User: A tryptophan sits in a loop of my target, right between an aspartate and a proline. How does my nanobody meet that site?

The target is a PhoU domain-containing protein from a Thermoprotei archaeon: MELLKDIDVKSWAICFSALMKKSSELTQKLSERVENPVFKVILRVVSLEHSRIAELIKLIFEVEDVSEDAYYSSRCKKLLGEAIIDRIKQACAAAASIMASARSREDVDRLIAVLKEAHDLTKGMVLTLSKVADWPLSRLLTYVASILEQNALLVRDLLEKAFEVV

The starting nanobody is: EVQLVESGGGLVQAGGSLGLSCSASGLTFYLYTMGWYRQAPGKQREFVARINFIRGTDYADTVKGRFTISRDNAKNTVYLQMNSLKPEDTAVYYCSSRYSEDKEYWGQGTLVTVSS

Folding the sequences together gives this model.
Amino acid sequence: MELLKDIDVKSWAICFSALMKKSSELTQKLSERVENPVFKVILRVVSLEHSRIAELIKLIFEVEDVSEDAYYSSRCKKLLGEAIIDRIKQACAAAASIMASARSREDVDRLIAVLKEAHDLTKGMVLTLSKVADWPLSRLLTYVASILEQNALLVRDLLEKAFEVV
Amino acid sequence: EVQLVESGGGLVQAGGSLGLSCSASGLTFYLYTMGWYRQAPGKQREFVARINFIRGTDYADTVKGRFTISRDNAKNTVYLQMNSLKPEDTAVYYCSSRYSEDKEYWGQGTLVTVSS
């Protein structure tokens, strides 16, 4: 409770929006290199939805200008959690590596697990704040979390079938 | 064009109670830490109470247990319930709002007079 009383919620929003904007940029770039058409559409959907989430957070929190590299600043590491950011980055790097070389059902299962970790950590950042925020902020953040959940479900469904069609 | 408008000030006898309210416009109210400050004649403005976006509250020692701050995000309004009033509570009470370390908005104030 003491941490939440001192939280700079505007700075949190800048940091989280920057994280989402960076994720959108990286997934778009990866989609240009990946040849598997299911992987390509997954990456493009994630890119669009993460950009949407970045804009929603800016709107909800009155944030105007966001640099996508701000998420890694020392302030943002403190506000979002350095270990959590590092785990998200590691999971995304692993996903990119798997998508470049996936040849088996085991590779797809690993990809699903790694993407689930990144999703859960990202959604957790939003849910933690939504659980302490008052109306209407709590409801708006719950909506953002639902978008992340729907995206994750879609990605899992598509990946589970990606290597069934030969 | 942020506007903070206080109301509810007046004359009250010592030991009595008074409720202040502050209506906010031109800001995204649910994000802001809302607060009350007061200034007695010849004195510096002093902190009274504040309430943040998660309804976390903080009070000056001189008012703890007697004053209660609350907010209604649907009405864009913050309240200060003042009980067990003392002559020392006589002051102009100002509503404040803050969302960023650099921007703080103030109302014009409402006078509270506590007679003995």

Reply: All structures and binding changes here come from calculation, not experiment. With each chain numbered sequentially, that tryptophan is target W135, touched by binder framework residues N73 and A74. CDR1 lies along target I60 to E62, CDR2 meets a hydrophobic patch including V9, L129 and L137, and CDR3 reaches K10 and F61. Each mutant is built on and compared with the best so far, the working design.

User: What about T28R with Y32R in CDR1? Binder T28 rests on target E62 and hydrogen-bonds to it, while Y32 only grazes it.

Reply: The pair is predicted to improve binding and becomes the working design. R28 forms a salt bridge with E62 and a hydrogen bond to the target's L59 backbone, while R32 remains peripheral. Added positive charge probably suits the glutamate, though neither swap can be credited alone.

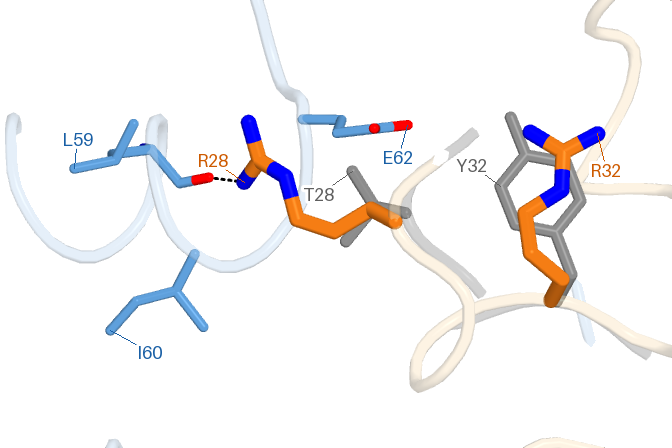
T28R and Y32R near target L59, I60 and E62, with old side chains gray, new ones orange and target residues blue. Throughout, dashed lines are the polar contacts of just the one model drawn; only those that persist from model to model count as bonds in the text.

User: And Y30H? Binder Y30 hydrogen-bonds to the backbone of target I60 and lies against P136 and L137.

Reply: It ranks far lower, and the nanobody can no longer be placed reliably. Histidine may be too small and polar for this hydrophobic surface.

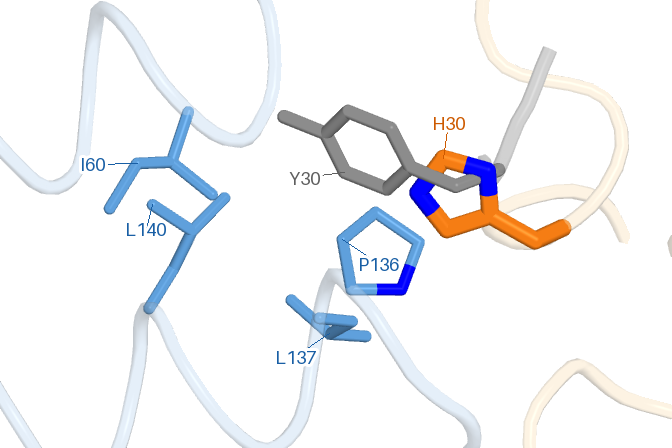
Y30H beside target I60, P136, L137 and L140.

User: Suppose that tyrosine changes through Y30M, along with R50N in CDR2, where R50 has no lasting target contact?

Reply: That is computed to be unfavorable. M30 still touches P136 and L137 but loses the I60 hydrogen bond, and N50 makes no steady contact. Binder R28 picks up the I60 backbone, while N73 and A74 lose contacts with W135. A flexible chain may fill the space less well than a ring, but R50N could also contribute.

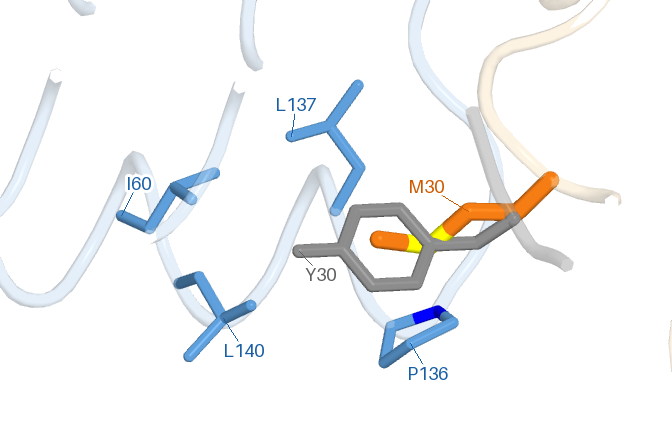
Y30M with target I60, P136, L137 and L140.

User: How does R28K fare, given the arginine's bonds to target E62 and the L59 backbone?

Reply: It ranks about level, so R28 stays. Lysine keeps the L59 hydrogen bond and still leans on E62, without the salt bridge. A long, positive hydrogen-bond donor seems to be enough.

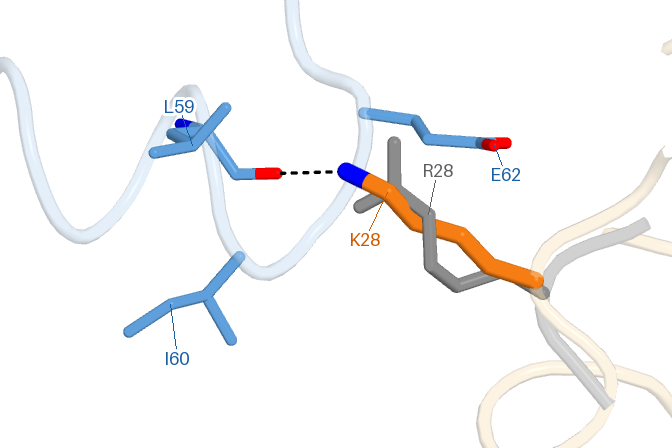
R28K near target L59, I60 and E62.

User: What of F53Y with S100D? Binder F53 nestles against target V9, L129 and L137, and S100 in CDR3 touches K10.

Reply: The calculation disfavors this mutant. Both new residues keep those contacts, but D100 sits near the like-charged target D8. The cost could be that repulsion, a hydroxyl in a hydrophobic patch, or both.

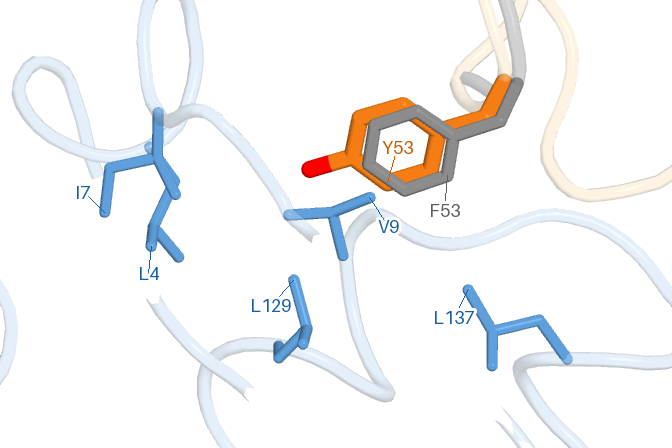
F53Y among target L4, I7, V9, L129 and L137.

User: Binder R32 only brushes target E62. What does R32T do?

Reply: It is predicted to impair binding severely, leaving no dependable pose. So slight a contact doesn't explain that. The arginine might supply longer-range attraction or support the binder's loops.

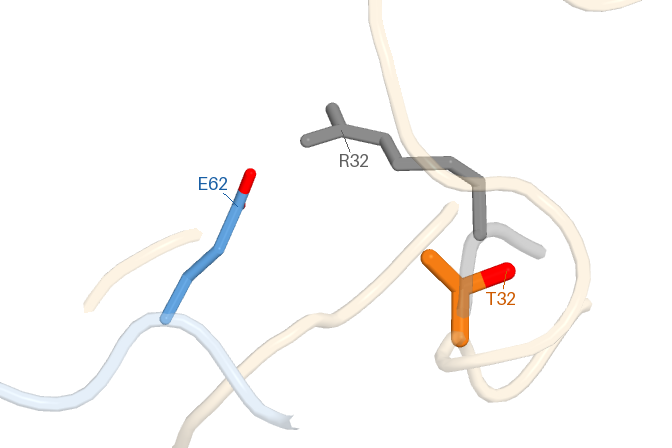
R32T near target E62.

User: And R55M in CDR2, where the arginine lies against target D134 and forms a salt bridge?

Reply: This mutant ranks lower. Methionine still touches D134, and binder I54 gains contact with target K5, but the salt bridge is gone. The aspartate apparently prefers a charged partner.

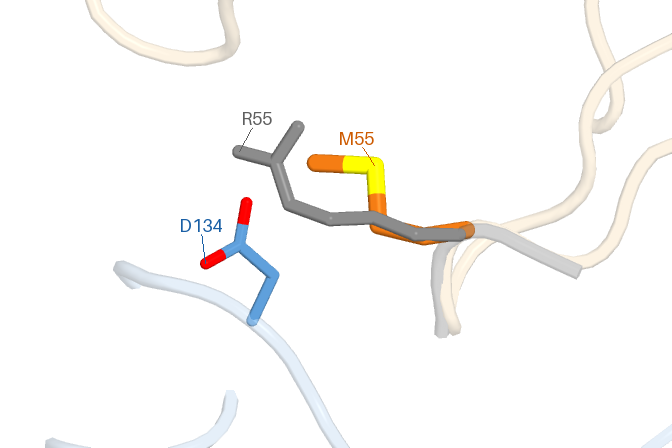
R55M beside target D134.

User: What about Y99W with D102T in CDR3? Y99 touches target K10 and F61 and hydrogen-bonds to the F61 backbone, while D102 forms a salt bridge with K10.

Reply: Together they are strongly disfavored by the calculation, and the binding position becomes uncertain. One swap trades a hydroxyl-bearing ring for a bulkier one, and the other removes K10's charge partner. Either could be responsible.

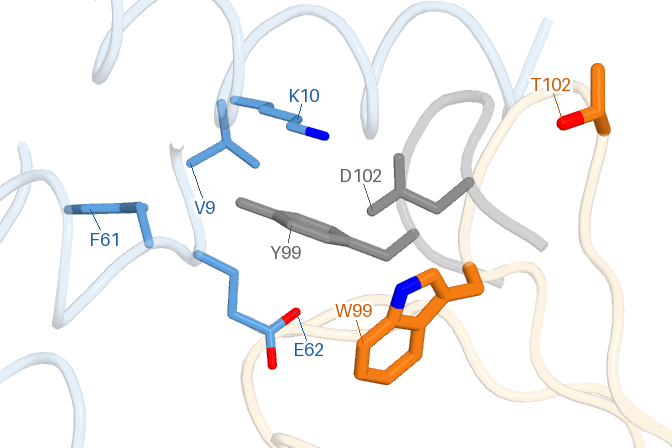
Y99W and D102T laid onto the earlier design's pose, with target V9, K10, F61 and E62.

User: Suppose Y30H comes with R32K, replacing the tyrosine on target I60, P136 and L137 and the arginine skimming E62?

Reply: The combination is computed to be highly unfavorable, with no trustworthy placement. Y30H does that alone, so this shows only that lysine at 32 doesn't rescue it.

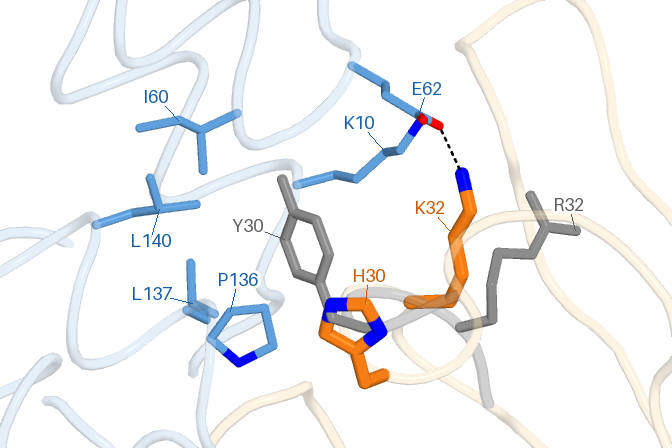
Y30H and R32K with target K10, I60, E62, P136, L137 and L140.

User: How about R32I, at that same marginal contact with target E62?

Reply: It ranks much lower, again without a reliable pose. Threonine and isoleucine are both uncharged and branched near the backbone, so charge or shape might matter. The contacts don't settle which.

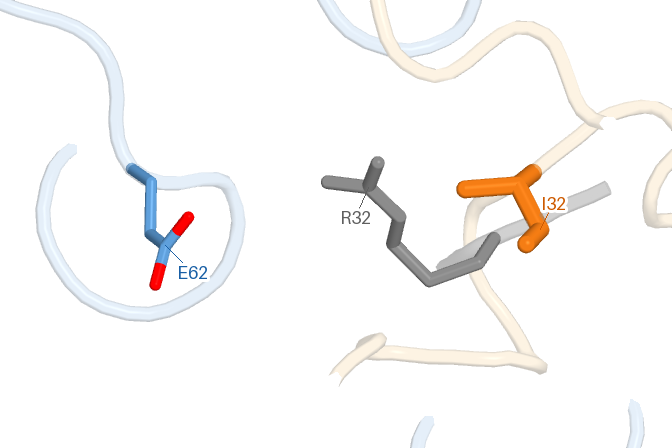
R32I near target E62.

User: And Y30W with G56S? Y30 has its I60 backbone bond and its contacts with target P136 and L137, while G56 in CDR2 has no consistent contact.

Reply: The calculation favors this mutant, and both swaps enter the working design. W30 gives up the hydrogen bond but spreads across I60, P136, L137 and L140, and S56 touches target K5. Binder R28 gains a bond to the I60 backbone, while A74 leaves W135. Broader hydrophobic coverage plausibly helps, though serine may share the credit.

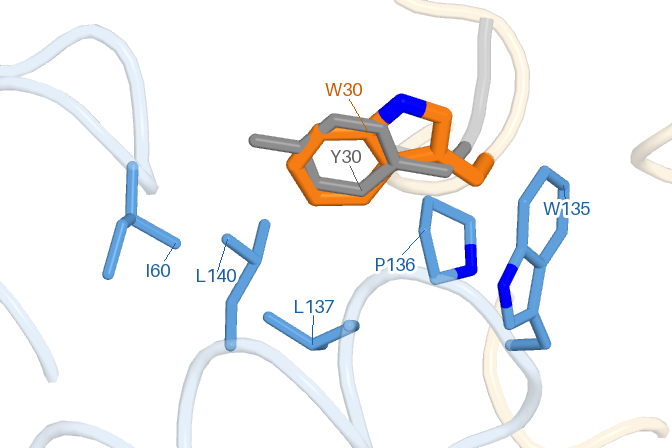
Y30W among target I60, W135, P136, L137 and L140.

User: What about F53W with R55K? F53 now contacts target I7, V9, L129 and L137, and R55 pairs with D134.

Reply: The pair is computed to be roughly neutral, so the working design stands. W53 adds target A133, K55 keeps the salt bridge, and binder N73 and A74 settle against W135. Preserving an aromatic ring and a positive charge seems sufficient, and the extra contacts bring no net predicted gain.

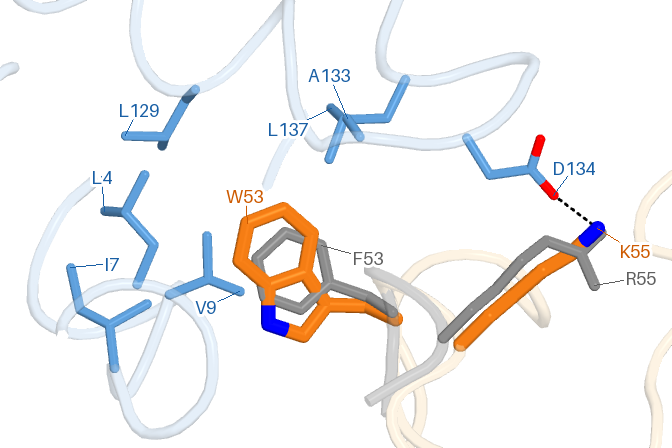
F53W and R55K with target L4, I7, V9, L129, A133, D134 and L137.

User: And R55N with D102V, where the old residues form salt bridges to target D134 and K10, respectively?

Reply: Those swaps are predicted to impair binding greatly. N55 hydrogen-bonds to D134, but binder N73 loses its own bond there, and V102 has no stable contact. Losing both charge pairs is the likely cause.

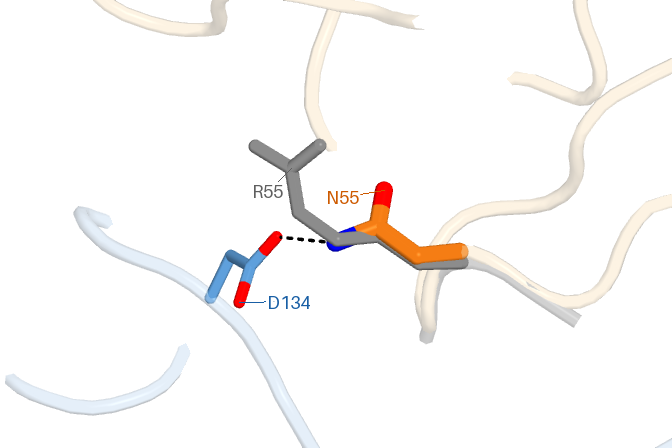
R55N beside target D134.

User: What does S56G with Y99F do? S56 touches target K5, and Y99 meets K10 and F61, with a hydrogen bond to the F61 backbone.

Reply: It ranks lower. G56 hardly reaches K5, and F99 rests on V9 and K10 but loses F61, hydrogen bond included. The tyrosine hydroxyl probably helps anchor CDR3, although the serine's removal clouds that reading.

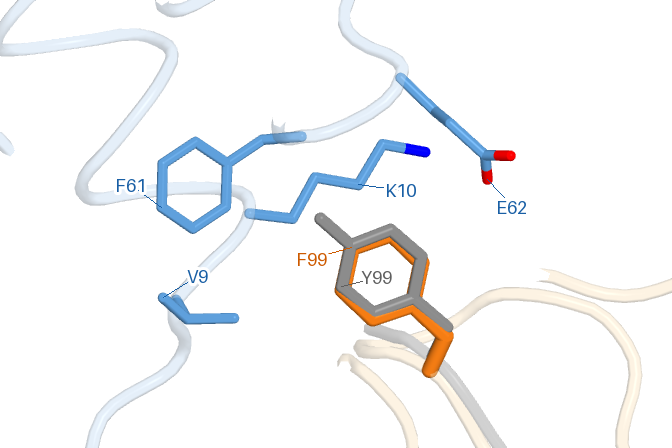
Y99F near target V9, K10, F61 and E62.

User: How does R28M fare? R28 now bonds to the target backbone at L59 and I60, besides its salt bridge with E62.

Reply: It is heavily disfavored by the calculation, and no convincing pose emerges. Methionine has length but lacks the charge and donor groups that arginine and lysine share, which suggests those features matter.

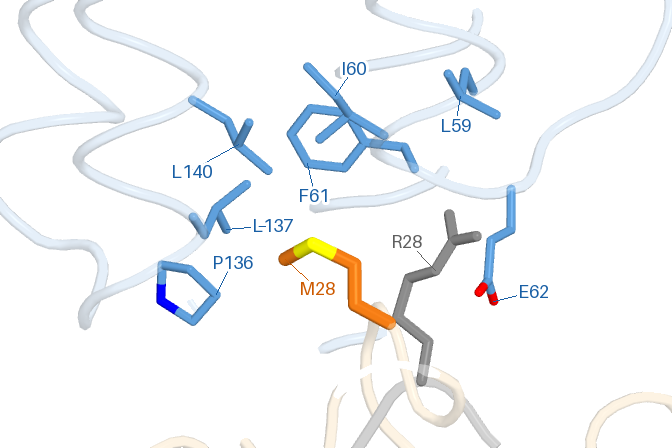
R28M with target L59, I60, F61, E62, P136, L137 and L140.

User: And I54A in CDR2, where the isoleucine sits against target L4 and V132?

Reply: It is computed to be favorable and joins the working design. A54 keeps V132 and trades L4 for K5. Binder F53 now also reaches V132 and A133, and R55 lies against D134. The smaller side chain probably lets the loop settle closer.

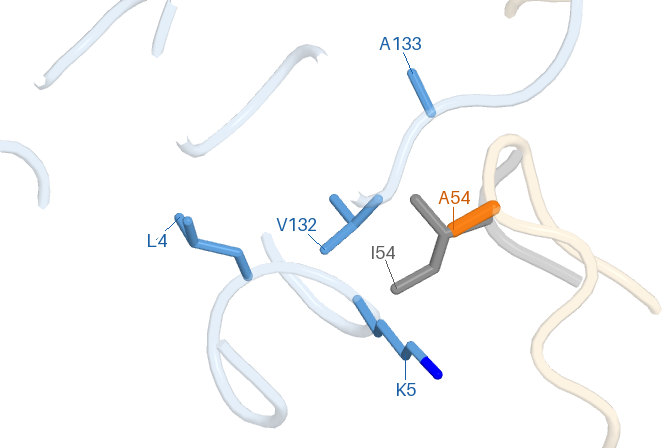
I54A near target L4, K5, V132 and A133.

User: Which design comes out best overall?

Reply: The one carrying T28R, Y30W, Y32R, I54A and G56S. It ranks far higher than the start, with a confidently modelled interface, though whether it really binds is unknown.

Its sequence is: EVQLVESGGGLVQAGGSLGLSCSASGLRFWLRTMGWYRQAPGKQREFVARINFARSTDYADTVKGRFTISRDNAKNTVYLQMNSLKPEDTAVYYCSSRYSEDKEYWGQGTLVTVSS

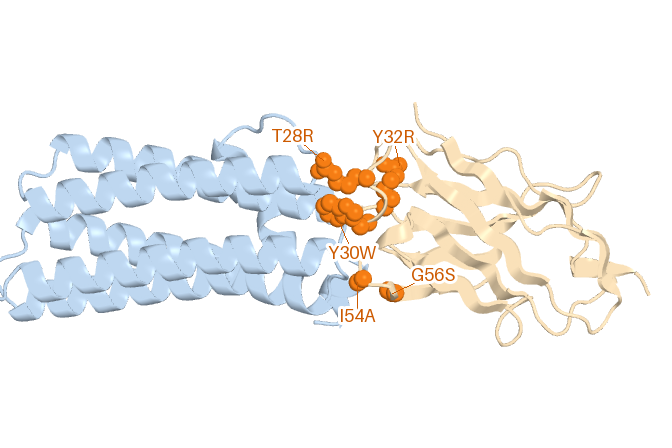
The whole final complex, with the target pale blue, the binder pale orange and side chains that differ from the start as orange spheres.

User: So what does this target want from a binder?

Reply: The predictions favor aromatic rings on its hydrophobic patches, flanked by complementary charges. Binder position 30 suits tryptophan over target I60, P136, L137 and L140, and 53 takes phenylalanine, or apparently tryptophan, around V9, L129 and L137. Positions 28 and 55 call for arginine or lysine, facing target E62 and D134. Arginine is also favored at 32, for unclear reasons.

Alanine at 54 appears to make room for CDR2, where in the final model N52 hydrogen-bonds to the target's K5 backbone and S56 to D6. Framework N73 holds target D134 and the W135 backbone. In CDR3, the predictions support keeping Y99 against F61 and D102 paired with K10, though that evidence comes from combined swaps.

They argue against histidine at 30, threonine or isoleucine at 32, uncharged replacements at 28 or 55 and, more tentatively, an acid at 100 beside target D8.